# Substitutions in a nanobody against a Blautia HicB antitoxin

The target is the HicB family antitoxin of a type II toxin-antitoxin system from Blautia.

Target sequence: MNYSVILKYSSTDQCYIISVPDLPGCMADGNTPNEAYENIKTVIEEYIEAAHMEDRKIPEPSFGNEL

Starting nanobody, numbered sequentially along its chain: QVQLVESGGGLVQPRGSLRLSCAASGFSFSVRRMSWYRQAPGKEREMVSTISHKGGNTNYSDSVKGRFTISRDNAKNTVYLHMNSLKPEDTAVYYCNALGMYPAPWGQGTQVTVSS

Here is the predicted structure of the unmutated complex.
């Protein structure tokens, strides 16, 4: 997995939310940071698979490269 | 192929009850937060309820709190919405959705009509 992720706690949903800035809409949740990370790995794989099936291009990893 | 299929809608009298189902396929249902939305004629689609991937955390819009209950069965890849004390204002097409899907995999929805 080559994409950067952002992990945050959502008080509204009372869980951790993890998102992939370079992949619009690619998100998961978890009750712990580790659970959120395990879930996002599956979500990323399926996000990429769906894009390939629809012949959509996948953005390259670029978030945070200027740090 | 990602698919969400809503069912269980119908015509009911006020104060009646319905149970909606959303059957999911083509993705890892058990790792995803699921949501119900609704869209009344001439209005924007609005969130009704959400449920965490294991079912332990639920949220509801103020308009449905205390009347609707979201639940899920990860063995059946299905999310439910139990609707009680239905009002004419609940008349809408109901849709489920899965977090992390792009574009969002909206199905055709299921119509709920509460007679006045």
């Amino acid at each position: 997995m080559n994409y950067s992720v952002i992990l945050k706690y959502s008080s509204t949903d009372q869980c951790y939310i993890i998102s992939v800035p370079d992949l619009p809409g690619c998100m998961a949740d978890g009750n712990t940071p580790n659970e959120a990370y395990e879930n996002i790995k599956t979500v990323i794989e399926e996000y990429i698979e769906a894009a390939h099936m629809e012949d959509r291009k996948i953005p390259e990893p670029s978030f945070g490269n200027e740090l | 192929q990602v698919q969400l299929v809503e069912s269980g809608g119908g015509l009911v009298q006020p104060r009646g009850s319905l149970r909606l189902s959303c059957a999911a396929s083509g993705f890892s249902f058990s790792v995803r937060r699921m949501s119900w939305y609704r869209q009344a004629p001439g209005k924007e689609r609005e969130m009704v309820s959400t449920i965490s991937h294991k079912g332990g955390n639920t949220n509801y819009s103020d308009s449905v709190k205390g009347r609707f209950t979201i639940s899920r069965d990860n063995a059946k890849n299905t999310v439910y919405l139990h609707m009680n004390s239905l009002k004419p204002e609940d008349t809408a097409v109901y849709y489920c959705n899965a977090l992390g899907m792009y574009p969002a995999p909206w199905g055709q929805g299921t119509q709920v009509t509460v007679s006045s």

All structures and outcomes described here are computed predictions, and none has been measured in the laboratory.

## Trial 1: Arg33Pro

The Arg33Pro variant is predicted to bind far less tightly than the starting design, which serves as the reference. In the binder's CDR1, Arg33 forms salt bridges with target Asp13 and Asp29. With proline, no reliable binding arrangement emerges. Proline removes the positive charge and restricts the backbone, and either effect may contribute. Arg33 stays.

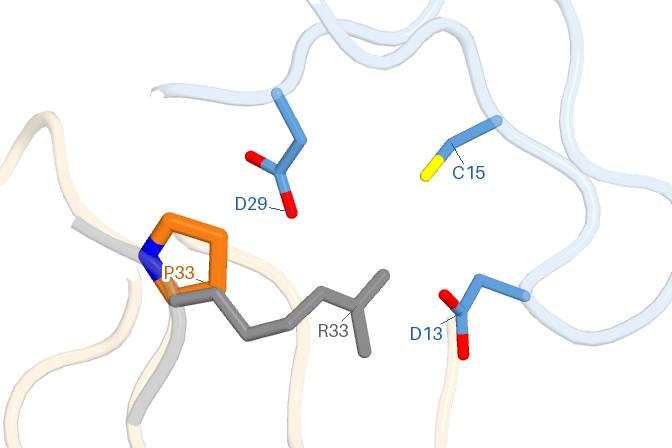
Arg33Pro, overlaid on the earlier pose near target Asp13, Cys15 and Asp29, with the old side chain gray, the new one orange and target residues blue. Each close-up shows one of several predicted models, with close polar atoms joined by dashes; the description keeps to bonds found in a majority of the models.

## Trial 2: Arg33Tyr and Leu99Glu

With Arg33Tyr and Leu99Glu, predicted binding gets much worse, and again the binder cannot be placed with confidence. Tyrosine cannot reproduce the arginine's salt bridges, while glutamate puts a charge where CDR3 Leu99 rests against target Met27 and Ala28. A more negative binder plausibly suits this acidic surface poorly, but the two effects cannot be separated. Neither substitution is kept.

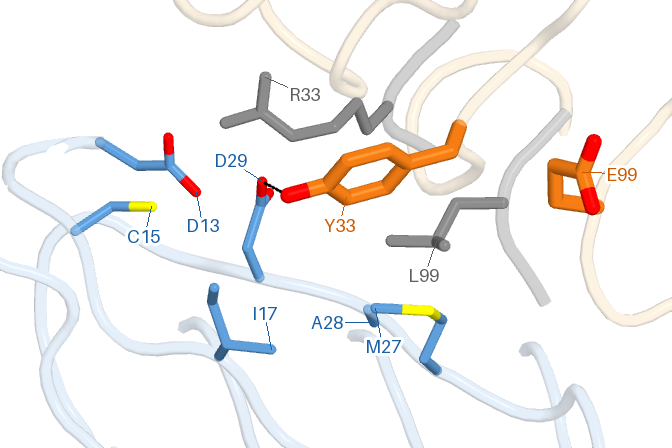
Arg33Tyr and Leu99Glu beside target Asp13, Met27, Ala28 and Asp29.

## Trial 3: Lys54Ser and Asn57Thr

Carrying Lys54Ser and Asn57Thr in CDR2, the nanobody is expected to be a far stronger binder than the reference. Position 54 trades a salt bridge with target Glu35 for a hydrogen bond to target Asn31. Thr57 preserves the asparagine's hydrogen bond to the backbone of target Asp13 and lies against target Gln14.

Nearby, binder His53 gains a backbone hydrogen bond to target Asp29, suggesting that compact polar side chains help the loop settle. The pair shares the credit, and this variant becomes the reference.

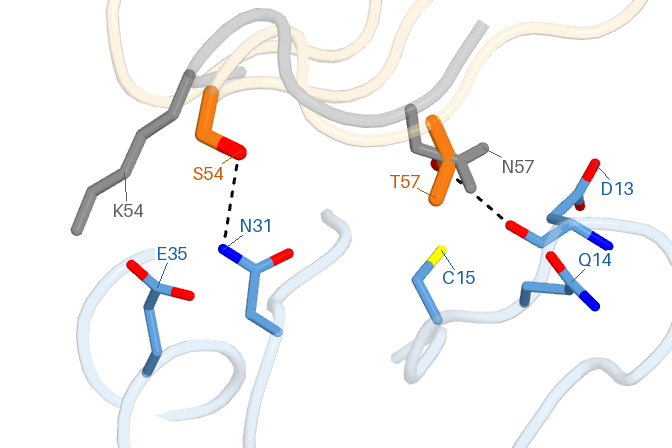
Lys54Ser and Asn57Thr with target Asp13, Gln14, Asn31 and Glu35.

## Trial 4: His53Ser and Pro103Ile

The modelled complex with the His53Ser, Pro103Ile variant is tighter than that of the reference. Ser53 retains the histidine's hydrogen bonds to target Asp29 but gives up contact with Gly30 and Glu35. In CDR3, Ile103 leans on target Glu54, which proline only grazes. Neighboring binder Tyr102 gains packing against target Ala50, Ala51 and Glu54, while losing a backbone hydrogen bond to Arg56.

A closer fit between CDR3 and the target helix may explain the gain, although neither substitution is tested alone. Both are carried forward.

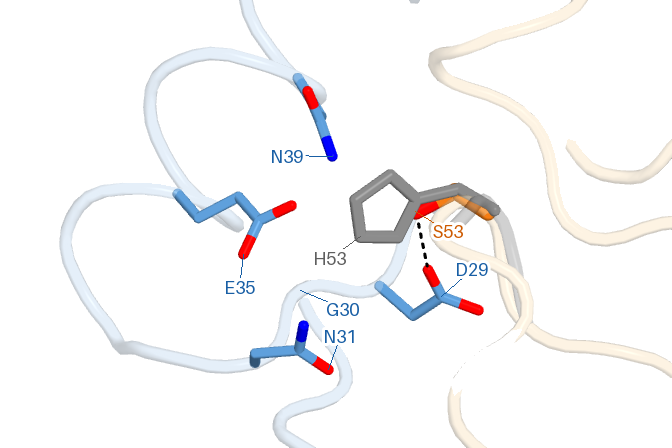
His53Ser with target Asp29, Gly30, Glu35 and Asn39.

## Trial 5: Asn59Thr and Tyr102Val

When Asn59Thr and Tyr102Val are introduced, predicted binding gets worse. In CDR2, Thr59 loses the asparagine's hydrogen bond to target Asp13. Binder Tyr102 spans target Tyr47, Ala50, Ala51, Glu54 and Arg56, whereas valine meets only Tyr47 and Gly25 and seems too short to cover the helix. Either loss could be responsible, and the reference stands.

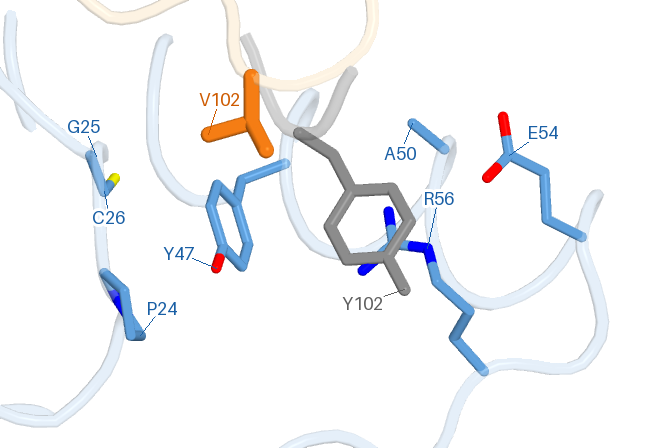
Tyr102Val among target Gly25, Tyr47, Ala50, Glu54 and Arg56.

## Trial 6: Ser52His

Carrying Ser52His, the nanobody is predicted to be a weaker binder. Ser52 in CDR2 hardly reaches target Asp29, while histidine hydrogen-bonds to it and also presses against Cys15 and Gly30. However, binder Arg33 loses its packing with target Asp13, as does binder Thr57 with target Gln14. The new contacts may come at the expense of their neighbors, and Ser52 stays.

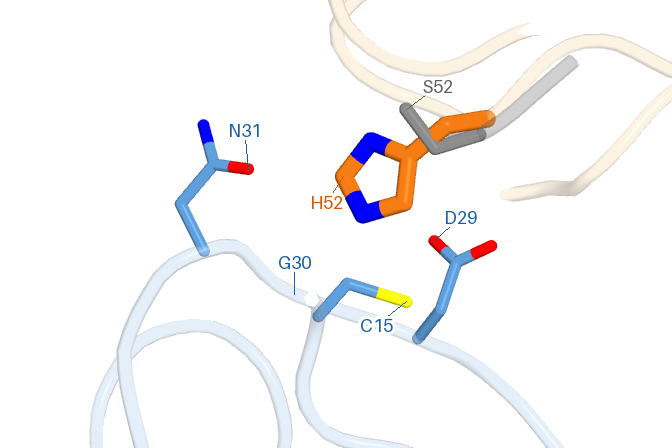
Ser52His beside target Cys15, Asp29, Gly30 and Asn31.

## Trial 7: Arg32Tyr

The Arg32Tyr variant forms a tighter predicted complex than the reference. Arg32 in CDR1 lies against target Val43 and makes a salt bridge with Glu46. Tyrosine keeps the Val43 contact, and both packs against Glu46 and hydrogen-bonds to it. Its rigid ring may fit the helix surface better while still offering the carboxylate a polar partner. Despite some lost packing at binder Arg33, Thr57 and Ile103, Tyr32 joins the reference.

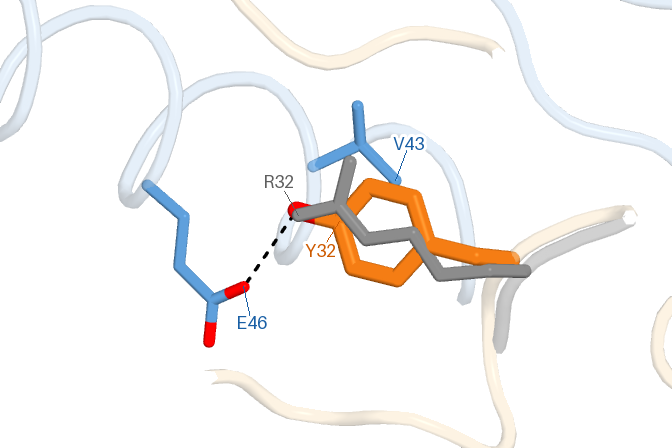
Arg32Tyr with target Val43 and Glu46.

## Trial 8: Val31Met and Gly100Leu

With Val31Met and Gly100Leu, computed binding falls sharply. In CDR1, Met31 touches the same target residues as valine, Asn39 and Thr42. Gly100 in CDR3 skims target Gly25, Cys26, Met27, Val43 and Tyr47, but leucine finds no lasting contact. Binder Tyr102 also leaves target Ala50, Ala51 and Glu54. A side chain at position 100 may displace the loop, though a cost from methionine cannot be excluded. Both are discarded.

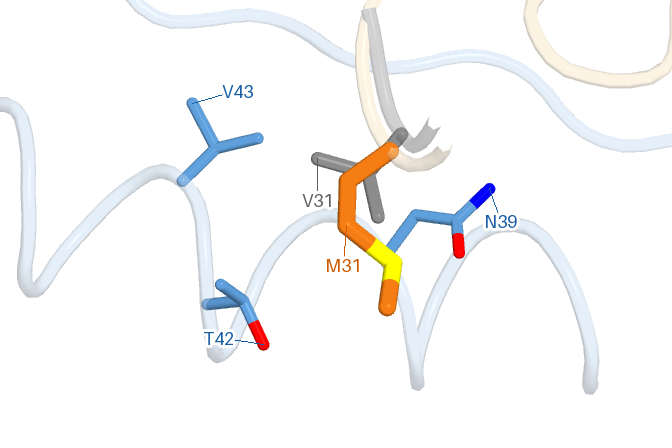
Val31Met beside target Asn39, Thr42 and Val43.

## Trial 9: Tyr32Lys and Ser54Gly

Bearing Tyr32Lys and Ser54Gly, the nanobody is expected to be a far weaker binder. Lys32 still meets target Val43, but a salt bridge replaces the tyrosine's packing and hydrogen bond with Glu46. Gly54, lacking a hydroxyl, loses the hydrogen bond to target Asn31 and may also loosen CDR2. This trial alone cannot apportion the loss, and the reference is unchanged.

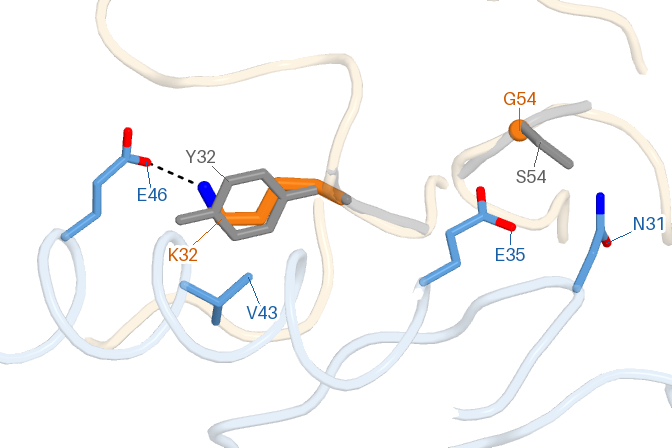
Tyr32Lys and Ser54Gly with target Asn31, Glu35, Val43 and Glu46.

## Trial 10: Phe27His and Gly100Asp

The complex with the Phe27His, Gly100Asp variant is modelled as much weaker than that of the reference. Either residue at CDR1 position 27 only brushes target Glu46. Asp100 makes no persistent contact where glycine lay close to the target, and binder Tyr102 again withdraws from target Ala50, Ala51 and Glu54. The echo of trial 8 suggests that CDR3 depends on glycine's size or flexibility, although His27 may also matter. Neither is retained.

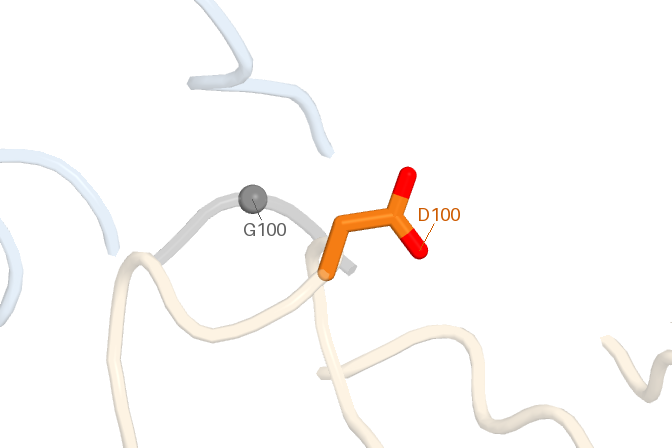
Gly100Asp, with the old binder overlaid on the new pose and no target residue near enough to draw.

## Trial 11: Tyr32Lys

For Tyr32Lys alone, predicted binding gets worse. Lysine again contacts target Val43 and forms a salt bridge with Glu46, without the ring's packing against that residue. Both lysine and arginine thus fall short of tyrosine, suggesting that fit matters more than charge pairing here. The larger drop in trial 9 implies that Ser54Gly adds a cost there. Tyr32 stays.

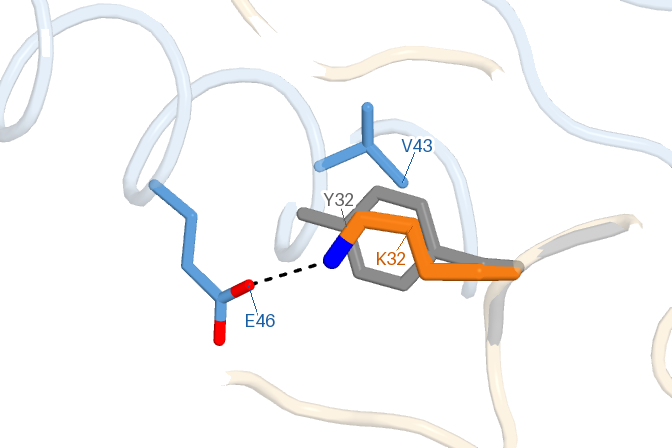
Tyr32Lys with target Val43 and Glu46.

## Trial 12: Arg33Lys and Ser52Phe

Carrying Arg33Lys and Ser52Phe, the nanobody has about the same predicted affinity as the reference. Although still positive, Lys33 loses the salt bridges to target Asp13 and Asp29. Phe52 replaces a marginal serine contact with packing across target Asp13, Cys15, Ile17 and Asp29. The added surface may offset the lost salt bridges, so an even result need not mean that each substitution is neutral. The reference is kept.

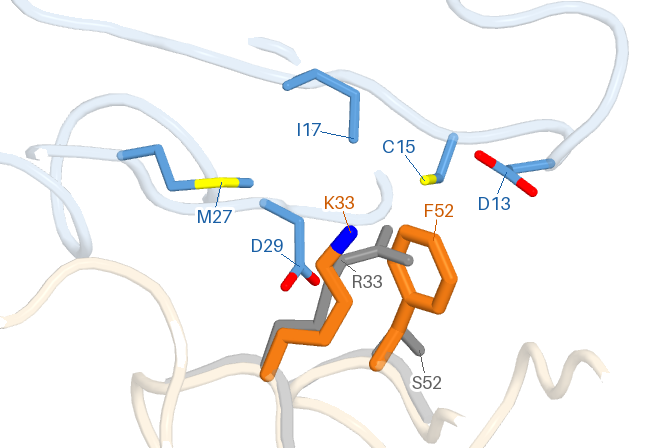
Arg33Lys and Ser52Phe with target Asp13, Cys15, Ile17, Met27 and Asp29.

## Trial 13: Ser53Arg and Met101Lys

The Ser53Arg, Met101Lys variant is computed to bind far less tightly. Ser53 hydrogen-bonds to target Asp29 and Asn39, whereas arginine forms salt bridges with Asp29 and Glu35. In CDR3, Lys101 loses the methionine's faint contact with target Tyr47.

The binder also shifts, separating its Val31 from target Thr42, its Ser54 from target Asn31 and its Tyr102 from target Ala50. Accommodating the long arginine may cause this movement, but lysine could contribute. Both are dropped.

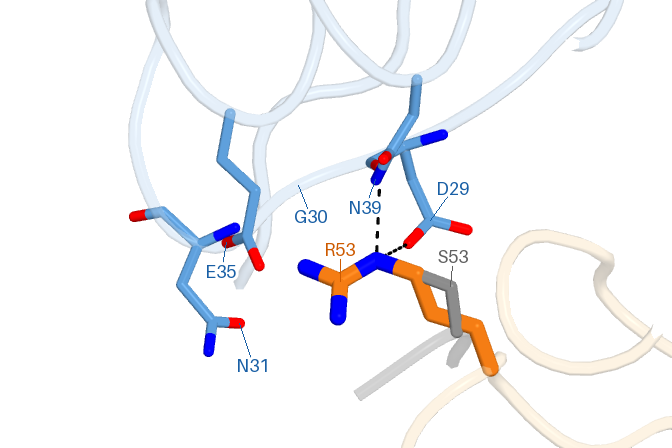
Ser53Arg among target Asp29, Gly30, Asn31, Glu35 and Asn39.

## Trial 14: Leu99Gly and Gly100Leu

When Leu99Gly and Gly100Leu swap adjacent CDR3 residues, predicted binding gets much worse. Position 99 loses its light touch on target Met27. Leu100 now rests on target Gly25, while binder Tyr102 loses contact with target Ala51. A glycine next door apparently cannot stand in for Gly100, though removing Leu99 may have its own cost. The reference stands.

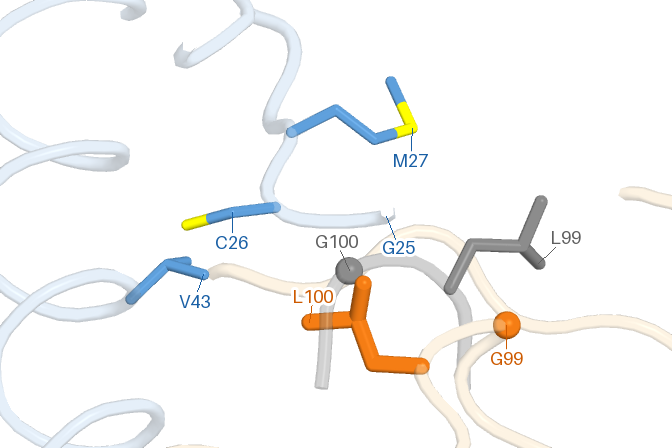
Leu99Gly and Gly100Leu near target Gly25, Cys26, Met27 and Val43.

## Trial 15: Ser28Ala and Tyr32Trp

With Ser28Ala and Tyr32Trp in CDR1, the nanobody is expected to be a far weaker binder. Both positions engage target Glu46. Ala28 keeps the backbone hydrogen bond but loses the one from serine's hydroxyl. Trp32 still hydrogen-bonds to Glu46 and touches Val43, yet lacks tyrosine's packing on the glutamate. Contacts with target Asn31, Ala50 and Ala51 also disappear, suggesting that the disturbance spreads to the other loops. Neither is adopted.

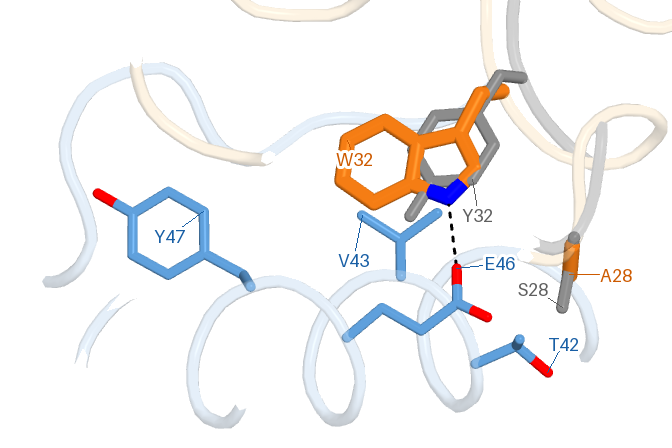
Ser28Ala and Tyr32Trp beside target Thr42, Val43, Glu46 and Tyr47.

## Trial 16: Tyr102Met

The predicted complex with the Tyr102Met variant is about as tight as that of the reference. Like tyrosine, methionine covers target Tyr47, Ala50, Ala51 and Glu54, although it misses Arg56. Binder Ile103 also regains contact with target Glu54. Position 102 therefore seems to need reach and nonpolar surface more than an aromatic ring. The reference keeps Tyr102.

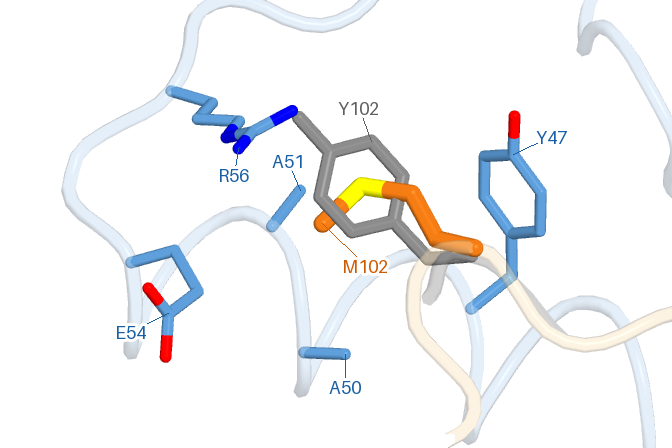
Tyr102Met with target Tyr47, Ala50, Ala51, Glu54 and Arg56.

## The design with Arg32Tyr, His53Ser, Lys54Ser, Asn57Thr and Pro103Ile

The best design overall combines the substitutions from trials 3, 4 and 7. It is predicted to bind far better than the starting nanobody, and its interface is modelled with confidence.

Final sequence: QVQLVESGGGLVQPRGSLRLSCAASGFSFSVYRMSWYRQAPGKEREMVSTISSSGGTTNYSDSVKGRFTISRDNAKNTVYLHMNSLKPEDTAVYYCNALGMYIAPWGQGTQVTVSS

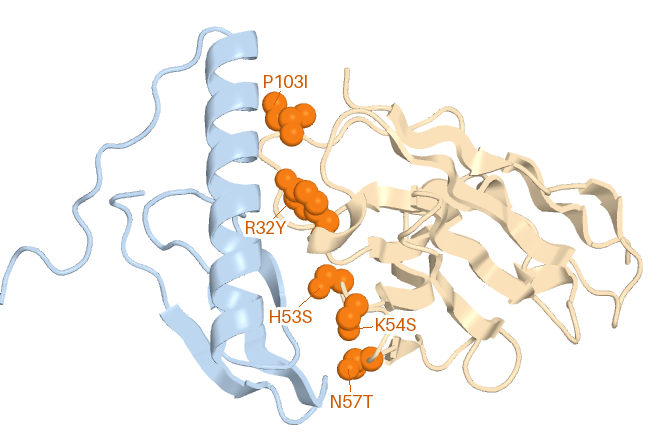
The final complex, with the target pale blue, the binder pale orange and the side chains that differ from the start as orange spheres.

## What this target wants from a binder

Along the target helix, the predictions favor close packing supported by neutral hydrogen bond donors. Binder Ser28 and Tyr32 hold target Glu46, with tyrosine preferred to arginine or lysine, and binder Val31 rests on target Asn39 and Thr42. A large residue at binder position 102, tyrosine or methionine, covers the patch from target Tyr47 to Glu54.

Around target Asp13 and Asp29, they favor binder Arg33 for salt bridges, accompanied by small polar CDR2 residues: Ser53, Ser54, Thr57 and Asn59. Lys33 together with Phe52 is a comparable alternative.

The predictions disfavor proline at binder position 33 and histidine at 52. On evidence from paired substitutions only, they also argue against a long side chain at 53, a short one at 102, removing the hydroxyl at 28 or 54, and replacing Gly100. Across this surface, they tend to favor a new contact only when the binder's loops stay well seated.